Nanobody variants against a DUF2693 domain-containing protein

The target was a DUF2693 domain-containing protein. Its site comprised two helical stretches and the loop between them, with hydrophobic side chains set among charged ones.

Target sequence: MKKKKKPASFHEALKKKWEIRIMLEKDYTEDAVLWMADRIESLIDYMQYGYALIAYYKQDGTFQFVKATLLPYEGYFHQEYDIQRIEGHIVYWDVELQAWRSFQLENFLEWRPIN

Starting nanobody sequence: QVQLQESGGGLVQPGGSLRLSCAASGFSSNVLVMSWVRQAPGEGREWVSAISYGYGRTYYADSVKGRFTIARDNVKNTLYLLMDSLKSDDTAVYYCARKEDKPGTPRAITIWGQGTQVTVSS

Structure prediction before any mutation:
């Protein structure tokens, strides 16, 4: 059963916290920062009922291209995923490694749905 | 190159108000964001507030939201921080920062002012 996506405007205050973090840590234009915050929000919403391919850089600069989901989150942690708790890292289940991993949200590049 | 000069700090009682100013002079490039950052004695720097250059979107740390207001005057090339309902925890040196993106450089640069002392004491 699929969860319904929340309206994008529902998280405006949270997205402002992500925007300023990206602005302070990176040299992106304002338009790019706003776009990144929107893309990250949609990624997290999607991963709650699907699989995504995510491109990002690790802190050491290594490019990563991963198959990710949040589907096992409730079963593993015994609580609903809470997007409001994202302070700077995005956690995901790495399907290929069968492990929880994370990346810093300002190192996000892009994502797309799979399947 | 831009130089930044802060002013308006001082000694104030709890519940009081101050207006900080950060005047910019010299040649400026593409500004990305202007910020206020503070450093209390014995602590690291804490980001306080920012305003984006393009759309003028304002950002505040949770500790100051509702009490502080950031504003800019592009004609005077001055950034402001209006500080109301001041508390002892607001005691710090306040720095103005300006991030600029220059063509031909690999990264944006951040220009800092010298800081202005704010002391909230009964």
């Amino acid at each position: 059963m699929k969860k319904k996506k929340k309206p994008a405007s529902f998280h405006e205050a949270l997205k402002k916290k992500w925007e300023i973090r990206i602005m302070l840590e990176k040299d992106y234009t304002e338009d790019a920062v706003l776009w990144m915050a929107d893309r990250i929000e949609s990624l997290i919403d999607y991963m709650q009922y699907g699989y995504a391919l995510i491109a990002y850089y690790k802190q050491d600069g290594t490019f990563q291209f991963v198959k990710a989901t949040l589907l096992p989150y409730e079963g593993y942690f015994h609580q609903e995923y809470d997007i409001q708790r994202i302070e700077g890292h995005i956690v995901y289940w790495d399907v290929e490694l069968q492990a929880w991993r994370s990346f810093q949200l300002e190192n996000f590049l892009e994502w797309r749905p799979i399947n | 190159q831009v130089q930044l000069q802060e002013s308006g700090g001082g000694l104030v009682q709890p519940g009081g108000s101050l207006r900080l100013s950060c005047a910019a002079s010299g040649f400026s490039s593409n500004v990305l964001v202007m910020s206020w950052v503070r450093q209390a004695p014995g602590e690291g720097r804490e980001w306080v507030s920012a305003i984006s250059y393009g759309y003028g979107r304002t950002y505040y740390a949770d500790s100051v939201k509702g009490r502080f207001t950031i504003a800019r005057d592009n004609v005077k090339n001055t950034l402001y921080l209006l500080m109301d309902s001041l508390k002892s925890d607001d005691t710090a040196v306040y720095y103005c920062a300006r991030k600029e993106d220059k063509p031909g450089t690999p990264r944006a640069i951040t220009i800092w002012g010298q800081g202005t002392q704010v002391t909230v004491s009964s």

All structures and binding effects were predicted by computation, with no experimental measurement. Numbering runs sequentially along each chain and follows no antibody scheme.

In the starting model, the nanobody's CDR2 and nearby framework lay against the target's helices, while CDR3 met the loop around target Asp27. Each candidate was made by editing the incumbent, the best nanobody so far, and was compared with it.

Changing threonine 110 to tryptophan in CDR3 ranked better. The threonine had made no steady contact, whereas the indole rested against target Leu24, probably burying more hydrophobic surface. Although binder Ala50 lost its packing against target Ile20, this candidate became the incumbent.

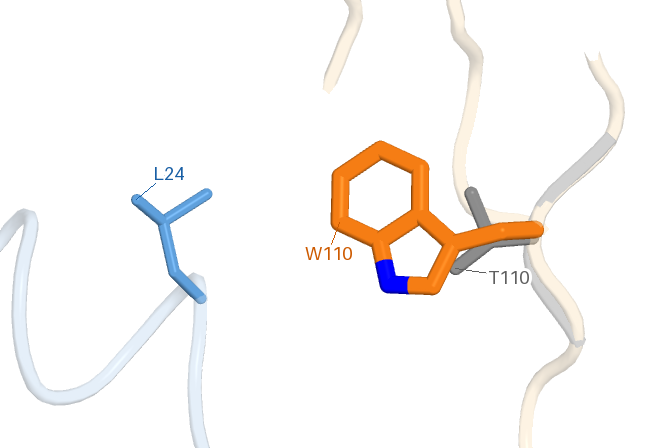
Threonine 110 to tryptophan beside target Leu24, with the old side chain gray, the new one orange and the target blue. These views use one predicted model apiece and draw its polar contacts as dashes; some don't hold up in repeat predictions, and the text doesn't count them.

Changing tyrosine 59 to asparagine in CDR2 was strongly disfavored by the calculation. The tyrosine had lain across target Lys16, Glu19, Ile20 and Met23 and hydrogen-bonded to Glu19. The candidate could not be placed reliably, and a small amide presumably could not cover that helical face.

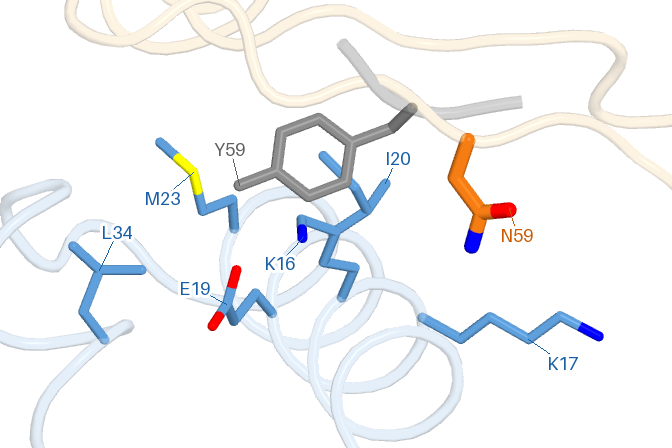
Tyrosine 59 to asparagine, with target Lys16, Glu19, Ile20 and Met23.

In CDR3, lysine 99 to tryptophan was predicted to be severely damaging. The lysine had formed a salt bridge with target Asp27 and hydrogen bonds to the backbone of target Met23 and Lys26. No dependable pose emerged, but a bulky, neutral indole seemed a poor substitute for an ammonium group serving several acceptors.

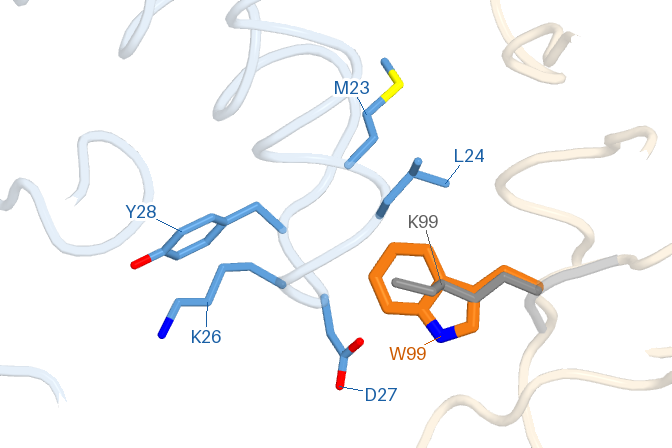
Lysine 99 to tryptophan, laid onto the incumbent's pose, with target Met23, Lys26 and Asp27.

The candidate carrying arginine 57 to tyrosine in CDR2 ranked far worse. The arginine had paired with target Glu19 and touched Leu34, despite lying near the positive charge of target Lys16. Losing the salt bridge was a plausible cause, though the new arrangement was uncertain.

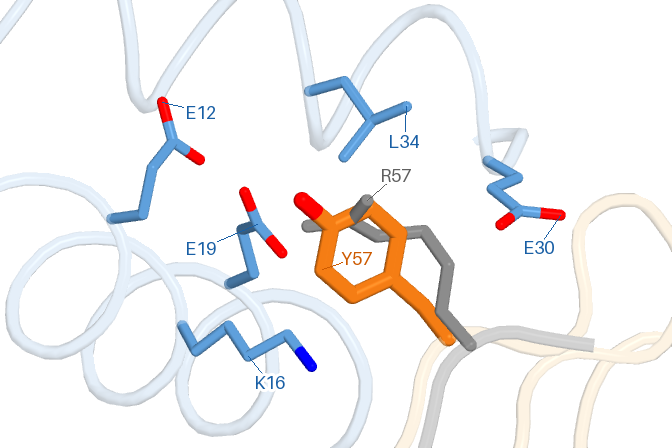
Arginine 57 to tyrosine, laid onto the incumbent's pose, with target Lys16, Glu19 and Leu34.

Also in CDR2, tyrosine 55 to serine was predicted to be highly deleterious. The tyrosine had packed against target Glu30 and Leu34, hydrogen-bonding to Asp31 and, through its backbone, to Glu30. Serine probably offered too little surface, although the model gave no trustworthy placement.

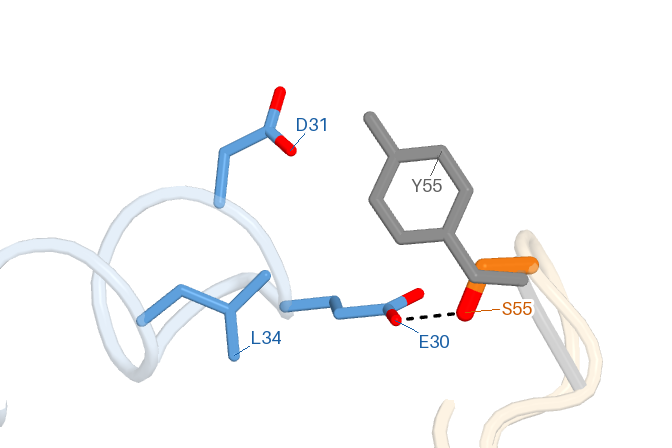
Tyrosine 55 to serine, with target Glu30, Asp31 and Leu34.

Changing aspartate 101 to arginine in CDR3 was favored by the calculation. The aspartate had lacked a steady partner, while the arginine hydrogen-bonded to the backbone of target Asp27. Reversing a negative charge near that acidic residue may also have helped. The edit joined Trp110 in the incumbent.

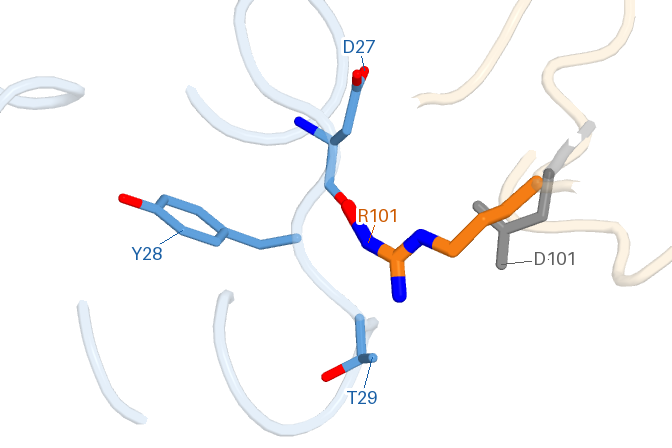
Aspartate 101 to arginine, with target Asp27, Tyr28 and Thr29.

The edit of tyrosine 55 to arginine was predicted to be neutral. Arginine kept the backbone hydrogen bond to target Glu30 and the packing against Glu30 and Leu34, and met Asp31 with a salt bridge in place of a hydrogen bond and packing. Binder Gly54 lost its backbone bond to target Glu30. Gains and losses apparently balanced, and the incumbent stood.

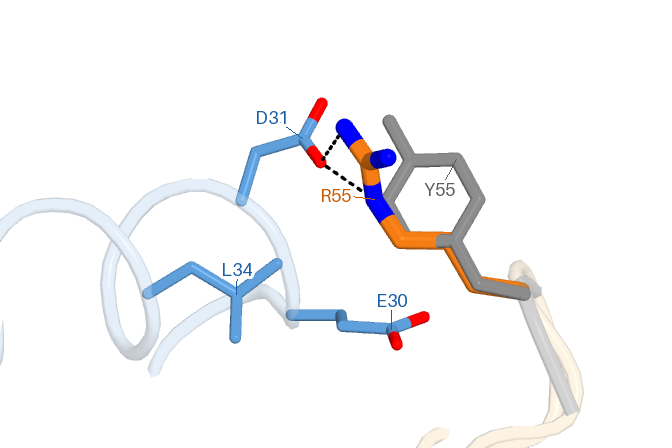
Tyrosine 55 to arginine, with target Glu30, Asp31 and Leu34.

Changing tyrosine 59 to histidine ranked worse. Histidine still touched target Lys16 and Ile20 and hydrogen-bonded to the Lys16 backbone, but no longer reached Glu19 or Met23. That reduced coverage seemed to outweigh any relief as binder Arg57 and target Lys16 moved apart.

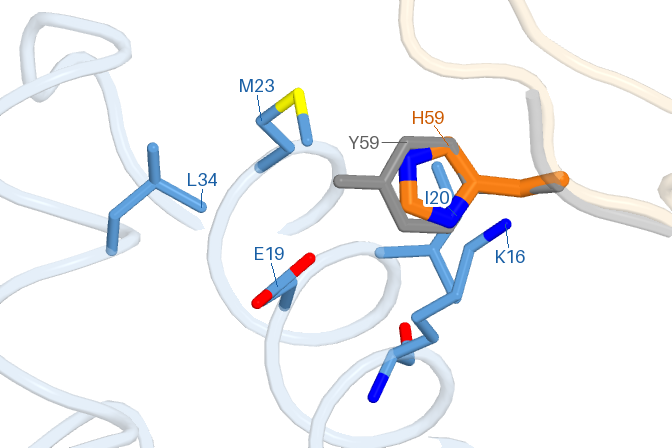
Tyrosine 59 to histidine, with target Lys16, Glu19, Ile20 and Met23.

At the start of CDR2, alanine 50 to tyrosine was heavily disfavored. The alanine had only grazed target Ile20, and the candidate had no reliable pose. The contacts did not explain so large an effect, though there may have been no room for a ring.

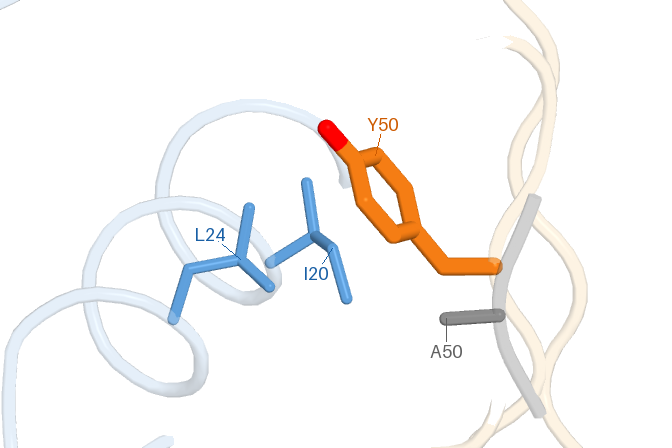
Alanine 50 to tyrosine, with target Ile20 and Leu24.

Together, arginine 57 to asparagine and tyrosine 59 to tryptophan were predicted to be damaging. Tryptophan preserved the tyrosine's contacts, and binder Val33 gained one with target Met23. Asparagine hydrogen-bonded to target Glu30 but gave up Glu19 and Leu34, while binder Gly54 lost its bond to Glu30. This pair alone could not assign the cost to either edit.

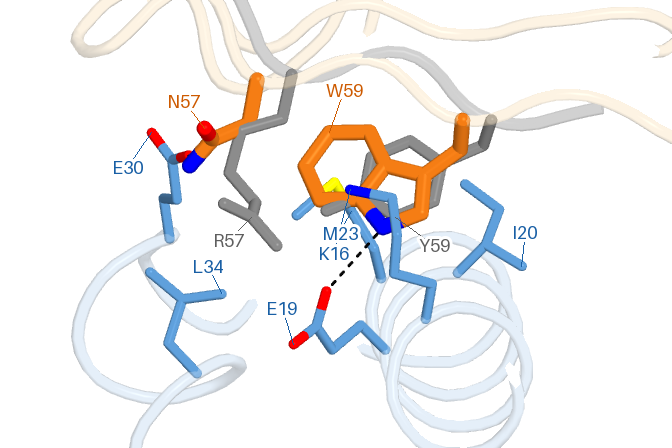
Arginine 57 to asparagine and tyrosine 59 to tryptophan, with target Glu19, Met23, Glu30 and Leu34.

On its own, arginine 57 to asparagine also ranked worse. Again a hydrogen bond to target Glu30 replaced the Glu19 salt bridge and Leu34 packing, and binder Gly54 lost its backbone bond. This edit was therefore enough to incur a penalty, while tryptophan at position 59 remained untested by itself.

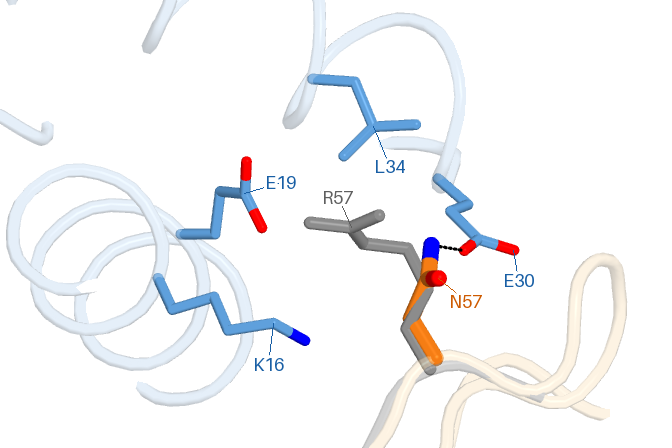
Arginine 57 to asparagine, with target Lys16, Glu19, Glu30 and Leu34.

Combining valine 33 to leucine in CDR1 with glycine 54 to arginine in CDR2 was predicted to be advantageous. Leucine reached target Met23, where valine had made no steady contact. Arginine kept the backbone bond to target Glu30 and added a salt bridge to Asp31, while binder Lys99 lost a hydrogen bond to the backbone of target Leu24. Either edit could have supplied the gain, and both entered the incumbent.

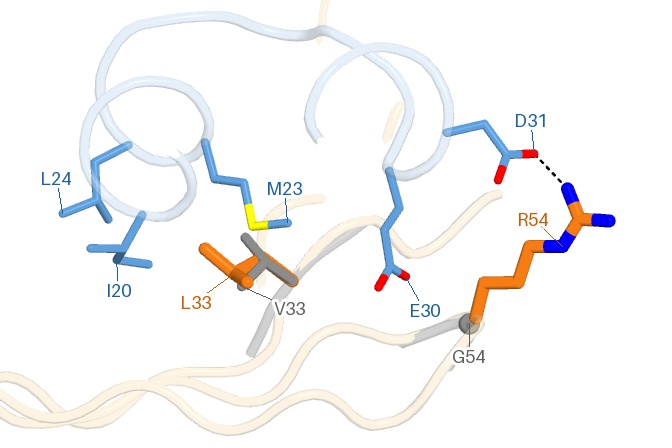
Valine 33 to leucine and glycine 54 to arginine, with target Met23, Glu30 and Asp31.

Changing threonine 58 to tryptophan in CDR2 ranked far worse. The threonine had bonded to target Lys16 through its backbone, which tryptophan could in principle also do, so that contact offered little explanation. The bulk may have disturbed the local structure, but the pose was too uncertain to tell.

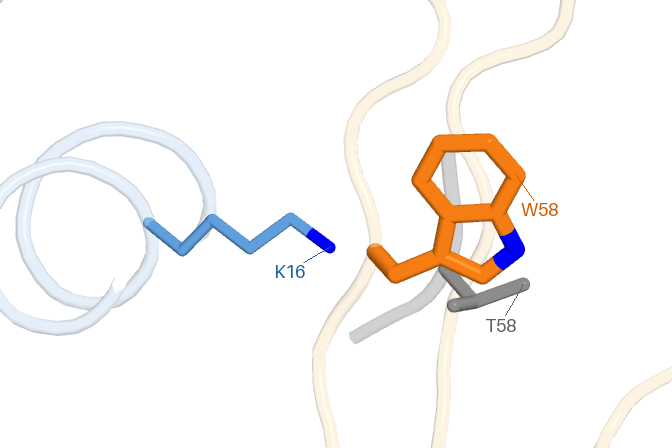
Threonine 58 to tryptophan, laid onto the incumbent's pose, with target Lys16.

The pairing of tyrosine 59 to alanine with lysine 99 to leucine was strongly disfavored. It removed both the ring lying on the target helix and the charge holding target Asp27, and no credible placement resulted. Both positions had been sensitive earlier, but their shares here could not be separated.

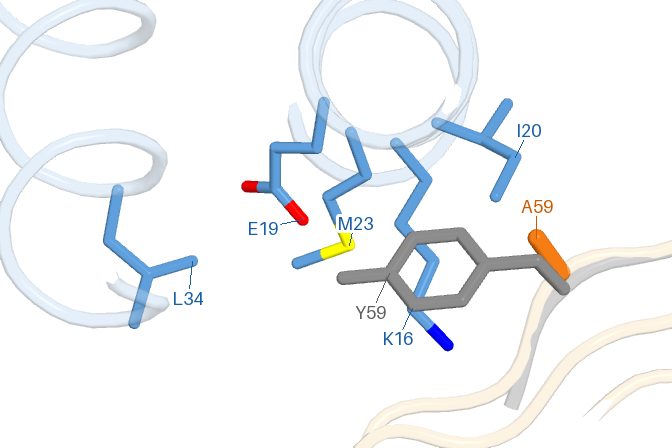
Tyrosine 59 to alanine, laid onto the incumbent's pose, with target Lys16, Glu19, Ile20 and Met23.

Changing tyrosine 55 to threonine was predicted to be deleterious. Threonine touched and hydrogen-bonded to target Glu30 but lost Asp31 and Leu34. Binder Arg54 also lost its backbone bond to target Glu30, although binder Arg57 gained packing against target Lys16. Taken with serine and arginine, this suggested that reach mattered more than aromaticity here.

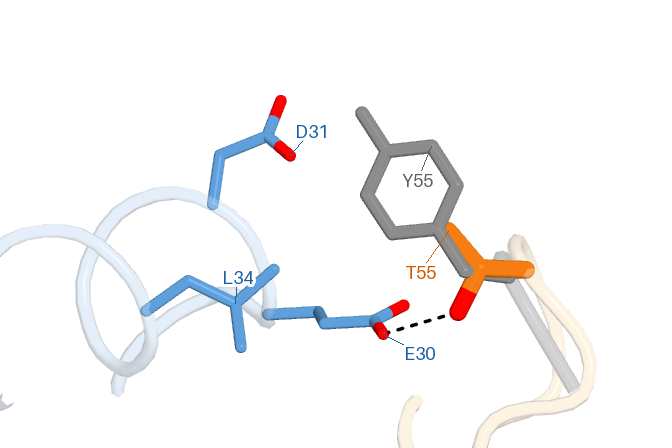
Tyrosine 55 to threonine, with target Glu30, Asp31 and Leu34.

A candidate with leucine 32 to valine in CDR1 and arginine 57 to threonine ranked far worse. The leucine had rested against target Asp27, and the arginine had engaged target Glu19 and Leu34. Shorter side chains may have missed these partners, but the pose was unreliable and neither edit was isolated.

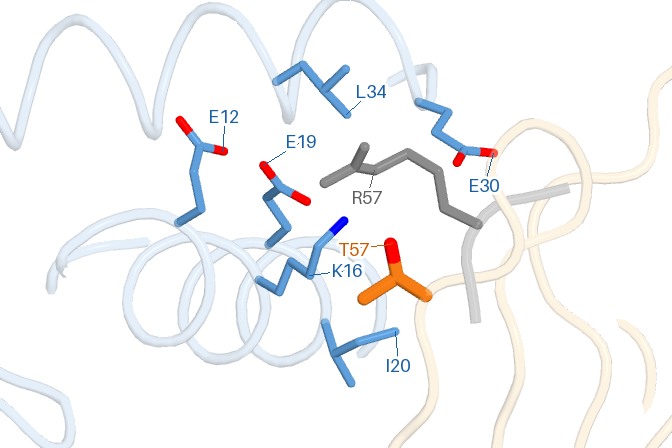
Arginine 57 to threonine, with target Lys16, Glu19, Glu30 and Leu34.

The best design overall carried valine 33 to leucine, glycine 54 to arginine, aspartate 101 to arginine and threonine 110 to tryptophan. It ranked far better than the start, and its interface was predicted with confidence.

Final nanobody sequence: QVQLQESGGGLVQPGGSLRLSCAASGFSSNVLLMSWVRQAPGEGREWVSAISYRYGRTYYADSVKGRFTIARDNVKNTLYLLMDSLKSDDTAVYYCARKERKPGTPRAIWIWGQGTQVTVSS

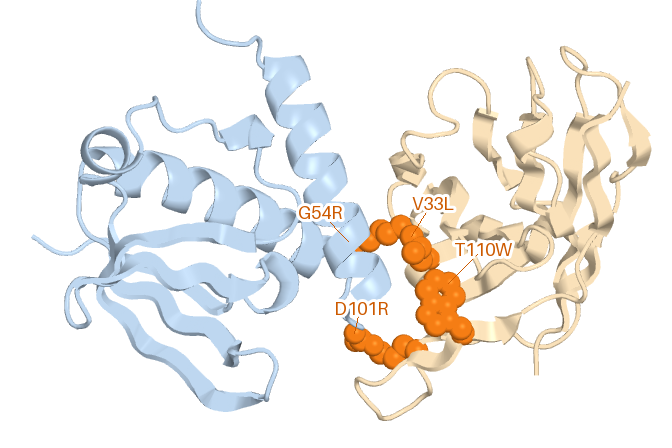
The final complex, with the target pale blue, the binder pale orange and side chains that differ from the start as orange spheres.

Against this target, the predictions favored a core of four binder positions: a broad aromatic ring at 59 over target Ile20 and Met23, arginine at 57 for target Glu19, lysine at 99 for target Asp27 and the nearby backbone, and tyrosine or arginine at 55 to reach target Asp31 and Leu34. Around that core, they favored tryptophan at 110 against target Leu24, arginine at 101 beside the loop and, as a pair, leucine at 33 and arginine at 54 for target Met23 and Asp31. They disfavored shortening the core side chains, removing the positive charge at 57 or 99, and placing large aromatic rings at 50 or 58.